# Recognition of PTS lactose/cellobiose transporter subunit IIA by a minibinder

Target sequence: MEDEKQVESFTLILHSGNAKSSAMEAIRAANQGNYELAENKLQEANEELTIAHQMQTDLLTKMSRGEEVKVDILMVHAQDHLSSAILINDLAKQLIAMEKEIQELKAVIHEQRKA

Starting binder sequence: SSSSRDSDDDDDLERLIDRIARRNTRRIARAIRLNIQYNFNFWRIVILIQELREKNGGSGDFSDEEQAEIDKALQEYQEVIEAQDGLFDDDDDD

Modelled complex:
């Protein structure tokens, strides 16, 4: 039914949004020096993305087996949310790694100034 | 002797910082490129399947050749997802 397809698209948007929220929380935690919390929030984001990826893999599998799947505005919007969530999550991982590198470099500079 | 050590250490640290900054820029660019590839491959599959259905009068009864084309596109899509999953793990160069 059309209502079932709309629920699937909204569910995809929800999981994508949860992943974005968790990734932003991870970045915030890293900025505060709490790298353990940052890693936990990245794991939460990854769990949400795993669900969203499985939903889109199932969709493509249905289409590849010949099932008719209508492409509508809500589906396009949902895929846009997933695509942006994947990028934000990947960038969050890189930003947190860069923050750790900055703290390591500050320690090196501090040791050089003491000598 | 000891004063020359301070000058050499500053130059070495600046070169290290520059290498790290460039590596991080490349890592960010790669994440963006993979995201573009992900989105392109997703819609490429959707469009391919819709074009094949239209060619077949709306039918999803794909020939073996058509199915192989779809399967190849699905494999390429999955390879991008796998590359995204390994993005951070493969970038720790010394």
């Amino acid at each position: 039914m059309e209502d079932e397809k709309q629920v699937e698209s909204f569910t995809l948007i929800l999981h994508s949004g949860n992943a974005k929220s968790s990734a932003m929380e991870a970045i915030r935690a890293a900025n505060q020096g709490n790298y353990e919390l940052a890693e936990n929030k990245l794991q939460e984001a990854n769990e949400e993305l795993t669900i969203a990826h499985q939903m889109q893999t199932d969709l493509l599998t249905k289409m590849s087996r010949g099932e008719e799947v209508k492409v509508d505005i809500l589906m396009v919007h949902a895929q846009d949310h997933l695509s942006s969530a994947i990028l934000i999550n990947d960038l969050a991982k890189q930003l947190i790694a860069m923050e750790k590198e900055i703290q390591e470099l500050k320690a090196v500079i501090h040791e050089q100034r003491k000598a | 002797s000891s004063s020359s050590r301070d000058s050499d250490d500053d130059d070495d640290l600046e070169r290290l910082i520059d290498r790290i900054a460039r590596r991080n820029t490349r890592r960010i660019a790669r994440a963006i490129r993979l995201n573009i590839q992900y989105n392109f491959n997703f819609w490429r599959i959707v469009i391919l399947i819709q074009e094949l259905r239209e060619k077949n009068g709306g039918s999803g009864d794909f020939s073996d050749e058509e199915q192989a084309e779809i399967d190849k596109a699905l494999q390429e899509y999955q390879e991008v997802i796998e590359a995204q999953d390994g993005l951070f793990d493969d970038d720790d160069d010394d």

The target is subunit IIA of a Bacillota PTS lactose/cellobiose transporter. The site is a long, mostly helical surface running from its His53 to Gln112, with a loop around Gly66. The 94-residue binder lays its first helix along this surface and supports it with a second.

All structures are computed, and every verdict on binding is a prediction drawn from them rather than a measurement. Each mutant carries substitutions in the binder and is compared with the baseline, the best design so far. Substitutions carry forward only when the mutant is predicted to improve on it.

## 1. Asn35 to Tyr, Asn39 to Val, Leu87 to Ile

Asn35 hydrogen-bonds to the side chain and backbone of target Ser83 and rests on target Leu87. Asn39 grazes Ser83, and the binder's own Leu87 meets target Asp90. The predicted consequence for complex formation is a loss. Val39 and Ile87 sit much like their predecessors, but Tyr35 gives up the hydrogen bonds, a plausible cause.

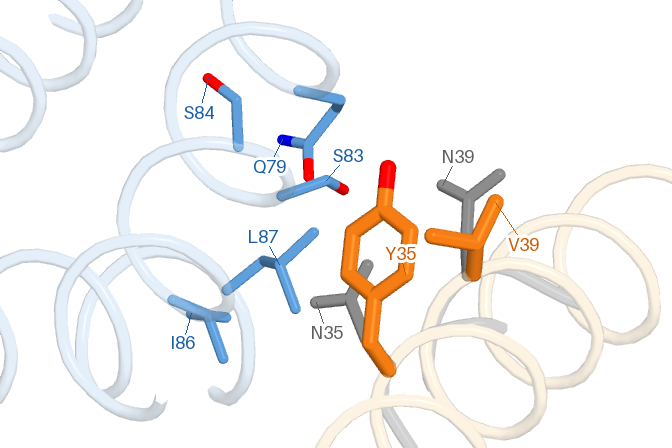
Asn35 to Tyr and Asn39 to Val near target Ser83 and Leu87, with old side chains gray, new ones orange and target residues blue. In every panel, a dashed line is a polar contact in that particular model; the text counts only contacts that most of the models share.

## 2. Ile28 to Leu

Ile28 lies against target Gln94. The mutant's modelled engagement with the target fades. Leucine touches the same residue, so the contacts leave the decline unexplained.

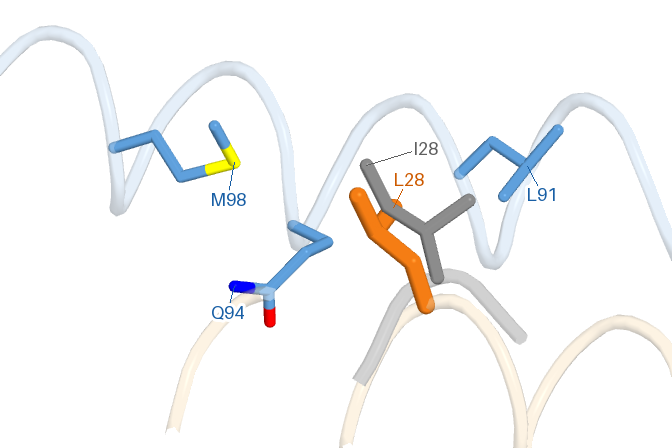
Ile28 to Leu beside target Leu91, Gln94 and Met98.

## 3. Asn24 to Gly

Asn24 hydrogen-bonds to target Gln94 and Glu101 and touches Met98. Following the substitution, the target is predicted to be bound about as well as before. Glycine forfeits both bonds, while binder Ile28 picks up target Leu91. Bonds that water can replace may contribute little.

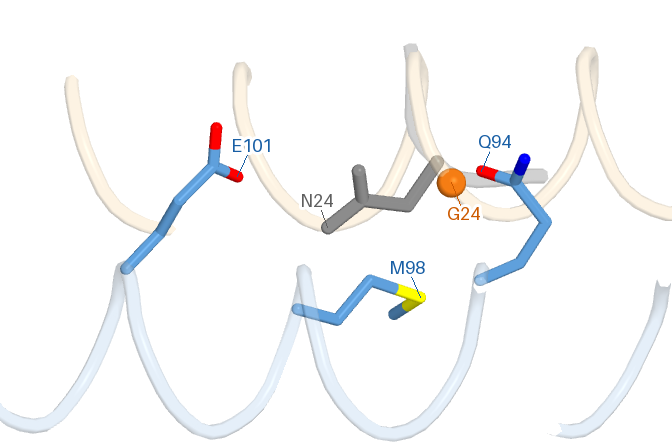
Asn24 to Gly near target Gln94, Met98 and Glu101.

## 4. Leu16 to Met, Asn35 to Ser, Phe62 to Ile

These residues meet target Leu105, Ser83 and Gly66, respectively. The computed outcome is a severely destabilized complex. No reliable binding arrangement emerges. Serine may be too short to reproduce asparagine's bonds, but any of the three could be responsible.

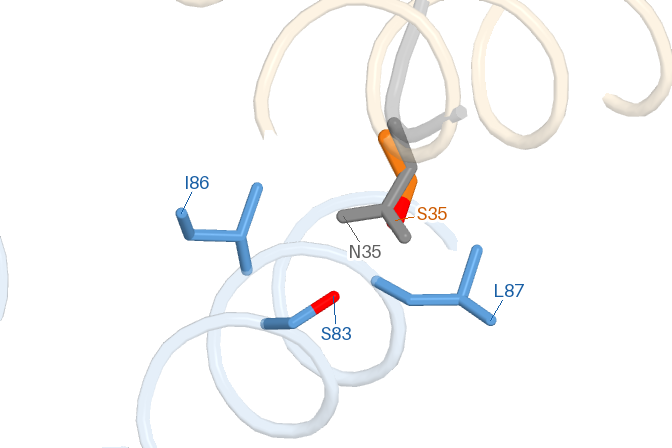
Asn35 to Ser, with target Ser83, Ile86 and Leu87.

## 5. Asn35 to Phe

Here the hydrogen-bonding partner of target Ser83 changes alone. The consequence for the modelled complex is a loss. Phenylalanine covers target Ser83 and Leu87 but cannot hydrogen-bond to them. With the earlier mutants, this suggests that the position needs an amide's polarity and reach more than bulk.

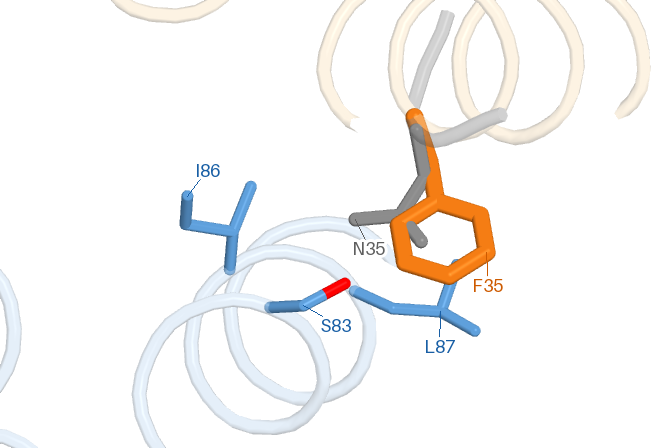
Asn35 to Phe opposite target Ser83 and Leu87.

## 6. Asp9 to Ser

Asp9 only brushes target Gln112. Predicted engagement remains steady. Ser9 hydrogen-bonds to Gln112 through its backbone, but this end of the site is probably too exposed for the bond to matter.

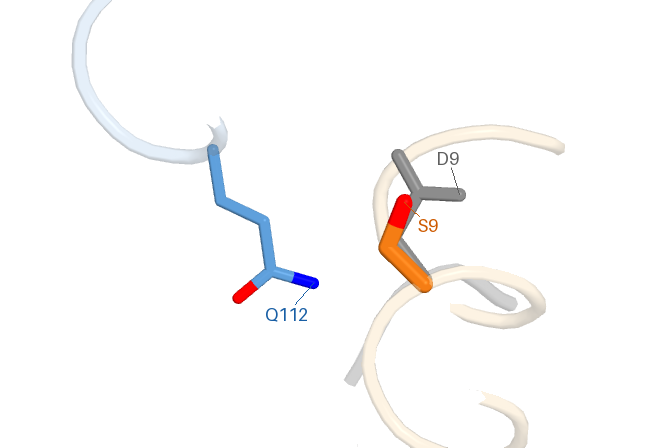
Asp9 to Ser beside target Gln112.

## 7. Ile17 to Val, Arg27 to Leu, Gln84 to Leu

Ile17 rests on target Leu105 and Arg27 on target Gln94, while Gln84 skims target Ile86 and Asp90. Following these substitutions, predicted binding is far weaker than the baseline's. Val17 and Leu27 keep their partners and Leu84 settles on Ile86. Binder Tyr38 and Ile49 lose target Ser83 and Ser64, though such small shifts hardly explain so large a drop.

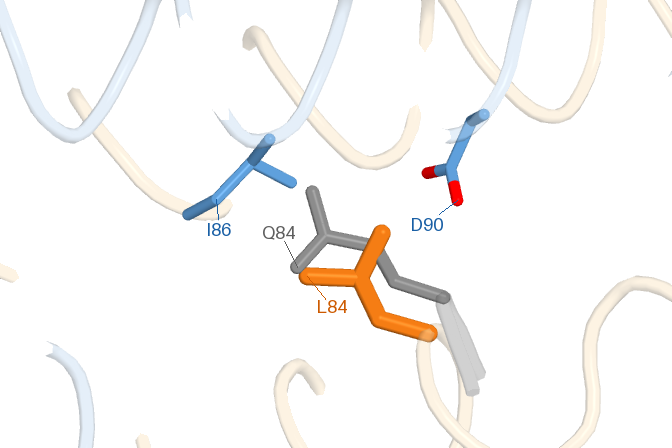
Gln84 to Leu near target Ile86 and Asp90.

## 8. Arg53 to Asn

Arg53 reaches the target's loop, hydrogen-bonding to the Gly66 backbone and lying against Glu68. The substitution is predicted to destabilize the complex. Asn53 makes no lasting contact, which suggests that this acidic loop calls for arginine's length and positive charge.

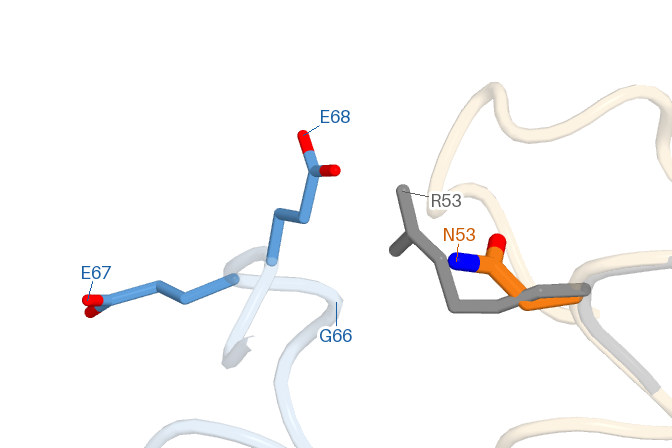
Arg53 to Asn at target Gly66, Glu67 and Glu68.

## 9. Leu13 to Met, Leu74 to Ser, Phe88 to Tyr

Leu13 touches target Ile109, Leu74 covers target Leu60, and Phe88 grazes target Lys93. For complex formation, the computed result is a loss. Met13 shifts to target Val108, and Tyr88 gains a bond to the target's Asp90 backbone and contacts with Lys93 and Gln94. Ser74, however, lets go of Leu60, and the lost hydrophobic packing may outweigh those gains.

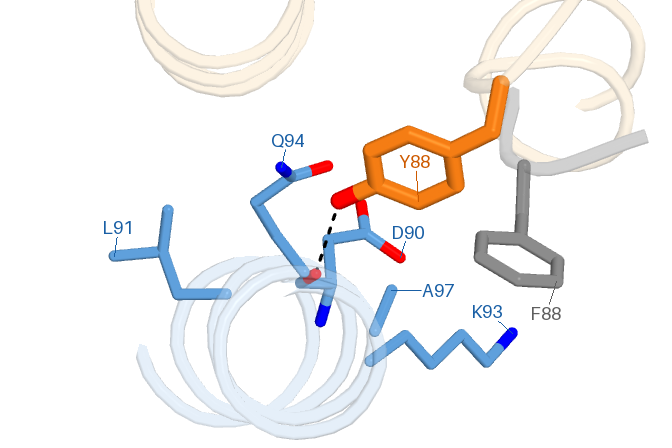
Phe88 to Tyr near target Asp90, Lys93 and Gln94.

## 10. Ile28 to Phe

The baseline's Ile28 meets only target Gln94. Engagement is expected to hold steady in this mutant. The ring additionally reaches target Leu91, Leu95 and Met98. Since leucine fares worse and phenylalanine no better, the extent of contact seems a poor guide here.

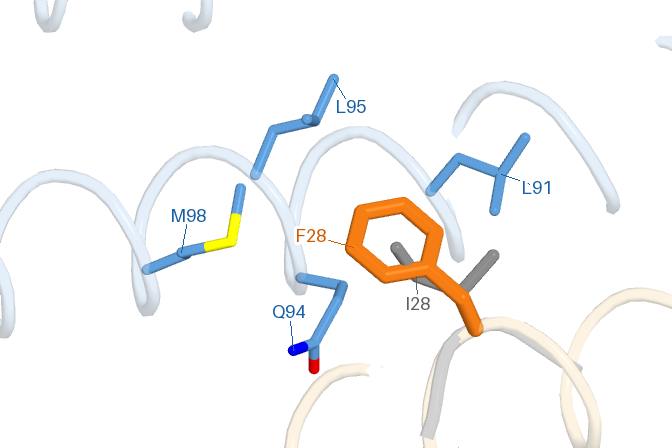
Ile28 to Phe among target Leu91, Gln94, Leu95 and Met98.

## 11. Tyr38 to Asn, Phe42 to Ser, Gln67 to Ala

Tyr38 contacts target His53, Ser83 and Ile86 and hydrogen-bonds to Gln79. Phe42 nestles among target Gln56, Leu60, Met75 and Gln79, and Gln67 bonds to the target's Ser64 backbone. After these substitutions, the target is predicted to be bound far less well. The model finds no dependable placement, probably because the two rings fill space that small polar side chains cannot, although no substitution is isolated.

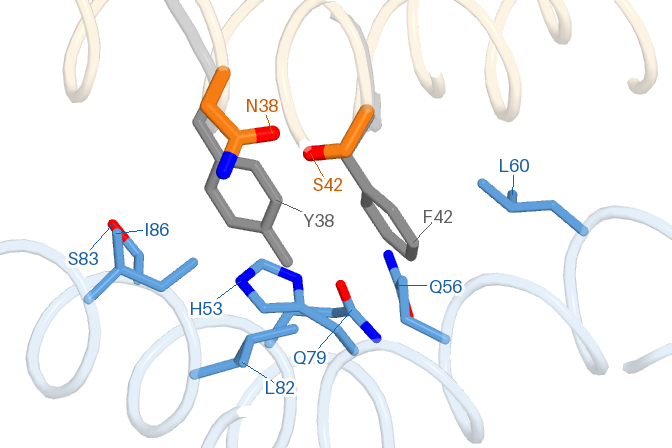
Tyr38 to Asn and Phe42 to Ser, with target His53, Leu60, Gln79 and Ile86.

## 12. Asp9 to Glu, Ile17 to Leu, Ile45 to Lys

Asp9 grazes target Gln112, Ile17 meets target Leu105, and Ile45 presses on target Leu60. The modelled outcome is strong destabilization. Glu9 loses contact, Leu17 keeps its partner, and Lys45 scarcely reaches Leu60. A charge beside that hydrophobic residue is the likeliest liability, though unproven.

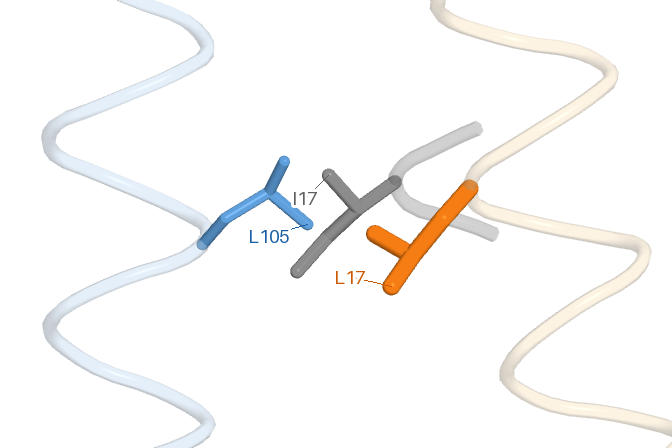
Ile17 to Leu against target Leu105.

## 13. Leu16 to Tyr, Ile20 to Val, Tyr38 to Glu

Leu16 and Ile20 share target Leu105, while Tyr38 spans target His53, Gln79, Ser83 and Ile86. The predicted effect on complex formation is a loss. Tyr16 stays on Leu105, Val20 moves to target Glu101, and Glu38 only skims target Gln56 and Ile86. A flexible carboxylate is presumably a poor replacement for the ring, though the other substitutions may contribute.

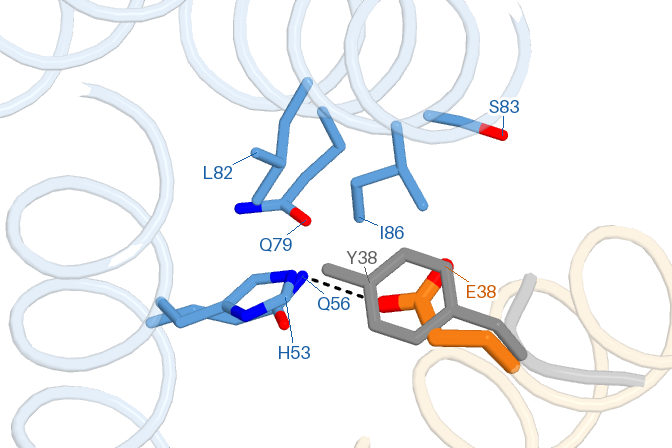
Tyr38 to Glu near target His53, Gln56 and Ile86.

## 14. Ile20 to Leu

Ile20 leans on target Leu105. The mutant's computed engagement stays level. Leucine preserves the contact, so either branching pattern appears to serve.

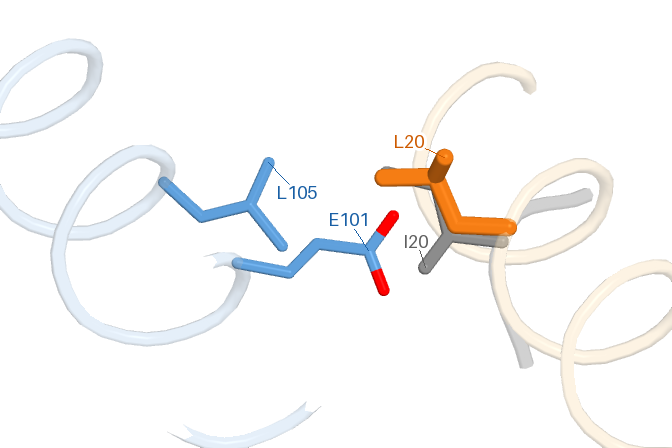
Ile20 to Leu beside target Glu101 and Leu105.

## 15. Ala31 to Ile

Ala31 falls just short of firm contact with target Leu87 and Asp90. Following the substitution, the target is predicted to be bound better than by the baseline. Ile31 fits against target Asp90, Leu91 and Gln94, apparently filling a gap that alanine leaves open. This mutant becomes the baseline.

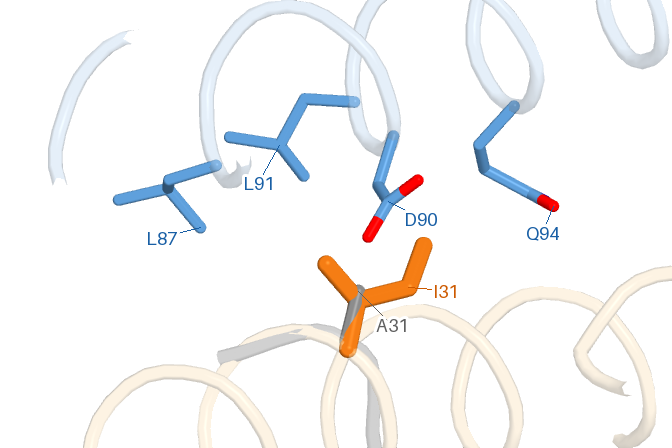
Ala31 to Ile opposite target Asp90, Leu91 and Gln94.

## 16. Ile32 to Phe, Tyr38 to Phe, Asn39 to Val

Ile32 grazes target Leu87, Tyr38 now rests on target His53 and Ile86, and Asn39 brushes target Gln79 and Ser83. Together the substitutions are predicted to stabilize the complex. Phe32 covers target Leu87 and Leu91, Phe38 adds target Leu82 and Ser83, and Val39 remains marginal. Broader nonpolar packing probably explains the gain, but the credit cannot be divided. All three join Ile31 in the baseline.

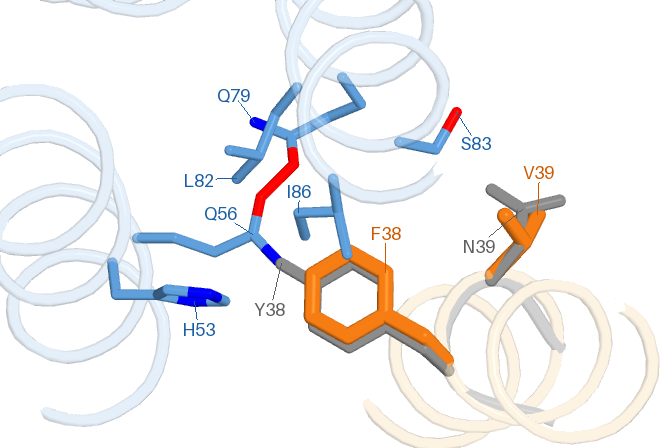
Tyr38 to Phe and Asn39 to Val near target His53, Leu82, Ser83 and Ile86.

## 17. Arg5 to Leu

Arg5 has no lasting contact with the target. The predicted consequence for complex formation is negligible. Leucine makes no steady contact either, consistent with a position outside the interface.

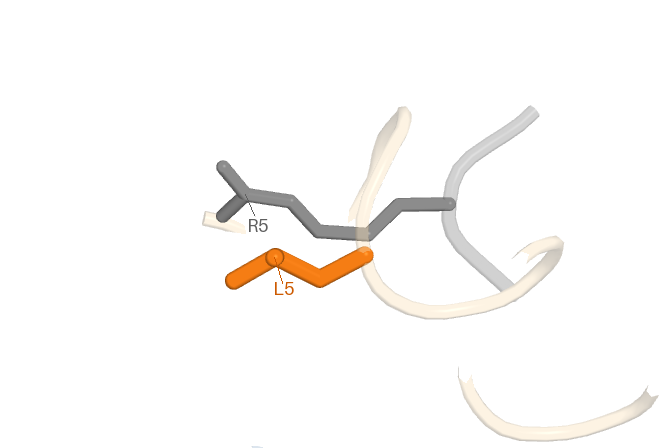
Arg5 to Leu, with no target residue close enough to draw.

## 18. Asp8 to Leu

Asp8 stands clear of the target. Modelled engagement is essentially unchanged. Leu8 reaches target Gln112, but a polar residue at the rim probably offers it little burial.

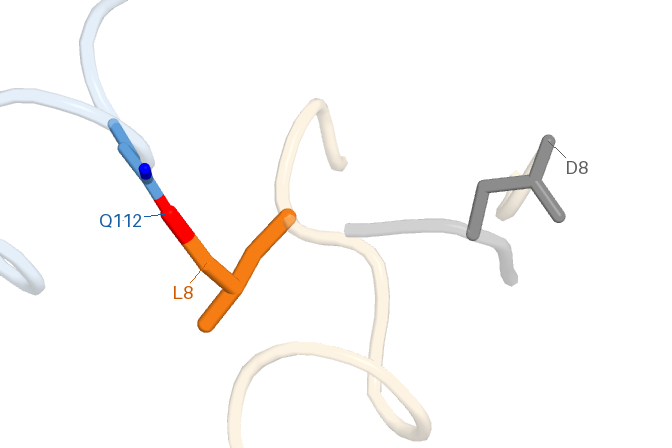
Asp8 to Leu near target Gln112, with the old binder laid onto the new pose.

## 19. Val39 to Gln, Leu74 to Trp, Leu87 to His

Val39 brushes target Ser83, Leu74 covers target Leu60, and binder Leu87 meets target Asp90. With these substitutions, the target is expected to be bound less well than by the baseline. Gln39 hydrogen-bonds to Ser83 and Trp74 spreads over target Thr57, Leu60 and Thr61, but His87 largely withdraws. Distant contacts with target Gln94, Glu101 and Ile109 also lapse, so the added bulk may shift the binder.

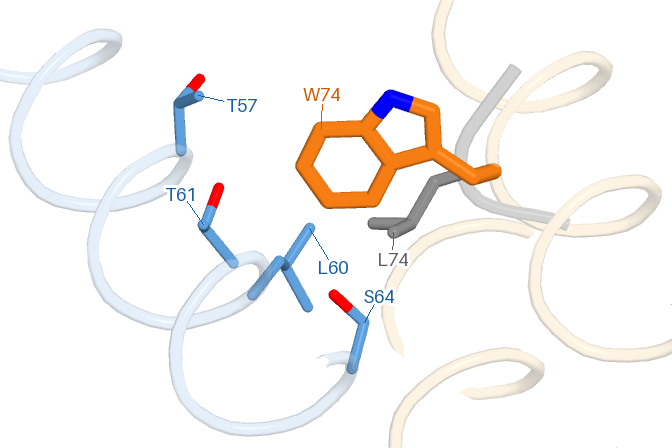
Leu74 to Trp against target Thr57, Leu60 and Thr61.

## What the target asks of a binder

The best design is mutant 16, which differs from the start by Ala31 to Ile, Ile32 to Phe, Tyr38 to Phe and Asn39 to Val.

Its sequence: SSSSRDSDDDDDLERLIDRIARRNTRRIARIFRLNIQFVFNFWRIVILIQELREKNGGSGDFSDEEQAEIDKALQEYQEVIEAQDGLFDDDDDD

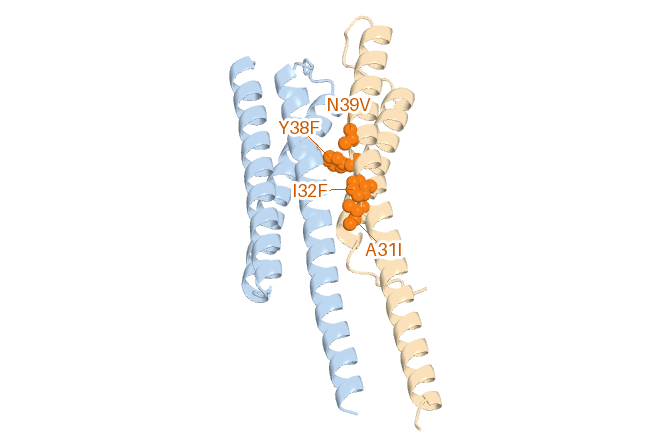
The whole final complex, with the target pale blue, the binder pale orange and side chains that differ from the start as orange spheres.

The predictions favor hydrophobic filling of the middle of the site. The clearest case is binder Ile31 beside target Leu91. Phe32 over target Leu87 and Phe38 between target His53 and Ile86 are supported only as part of a combination.

The modelled interface also rests on binder Phe42, Ile45 and Leu74 around target Leu60, on aliphatic residues at binder positions 13, 16, 17 and 20 along target Leu105 and Ile109, and on the untested binder Trp43, Val46 and Ile49. Two polar binder residues appear worth keeping: Asn35 for target Ser83, and Arg53 for the target's Gly66 backbone and Glu68.

The predictions argue against a ring at binder position 35, a short side chain at 53 and leucine at 28. Less directly, they discourage small polar or charged residues at 38, 42, 45 and 74. New contacts at the rim near target Gln112 bring no predicted benefit.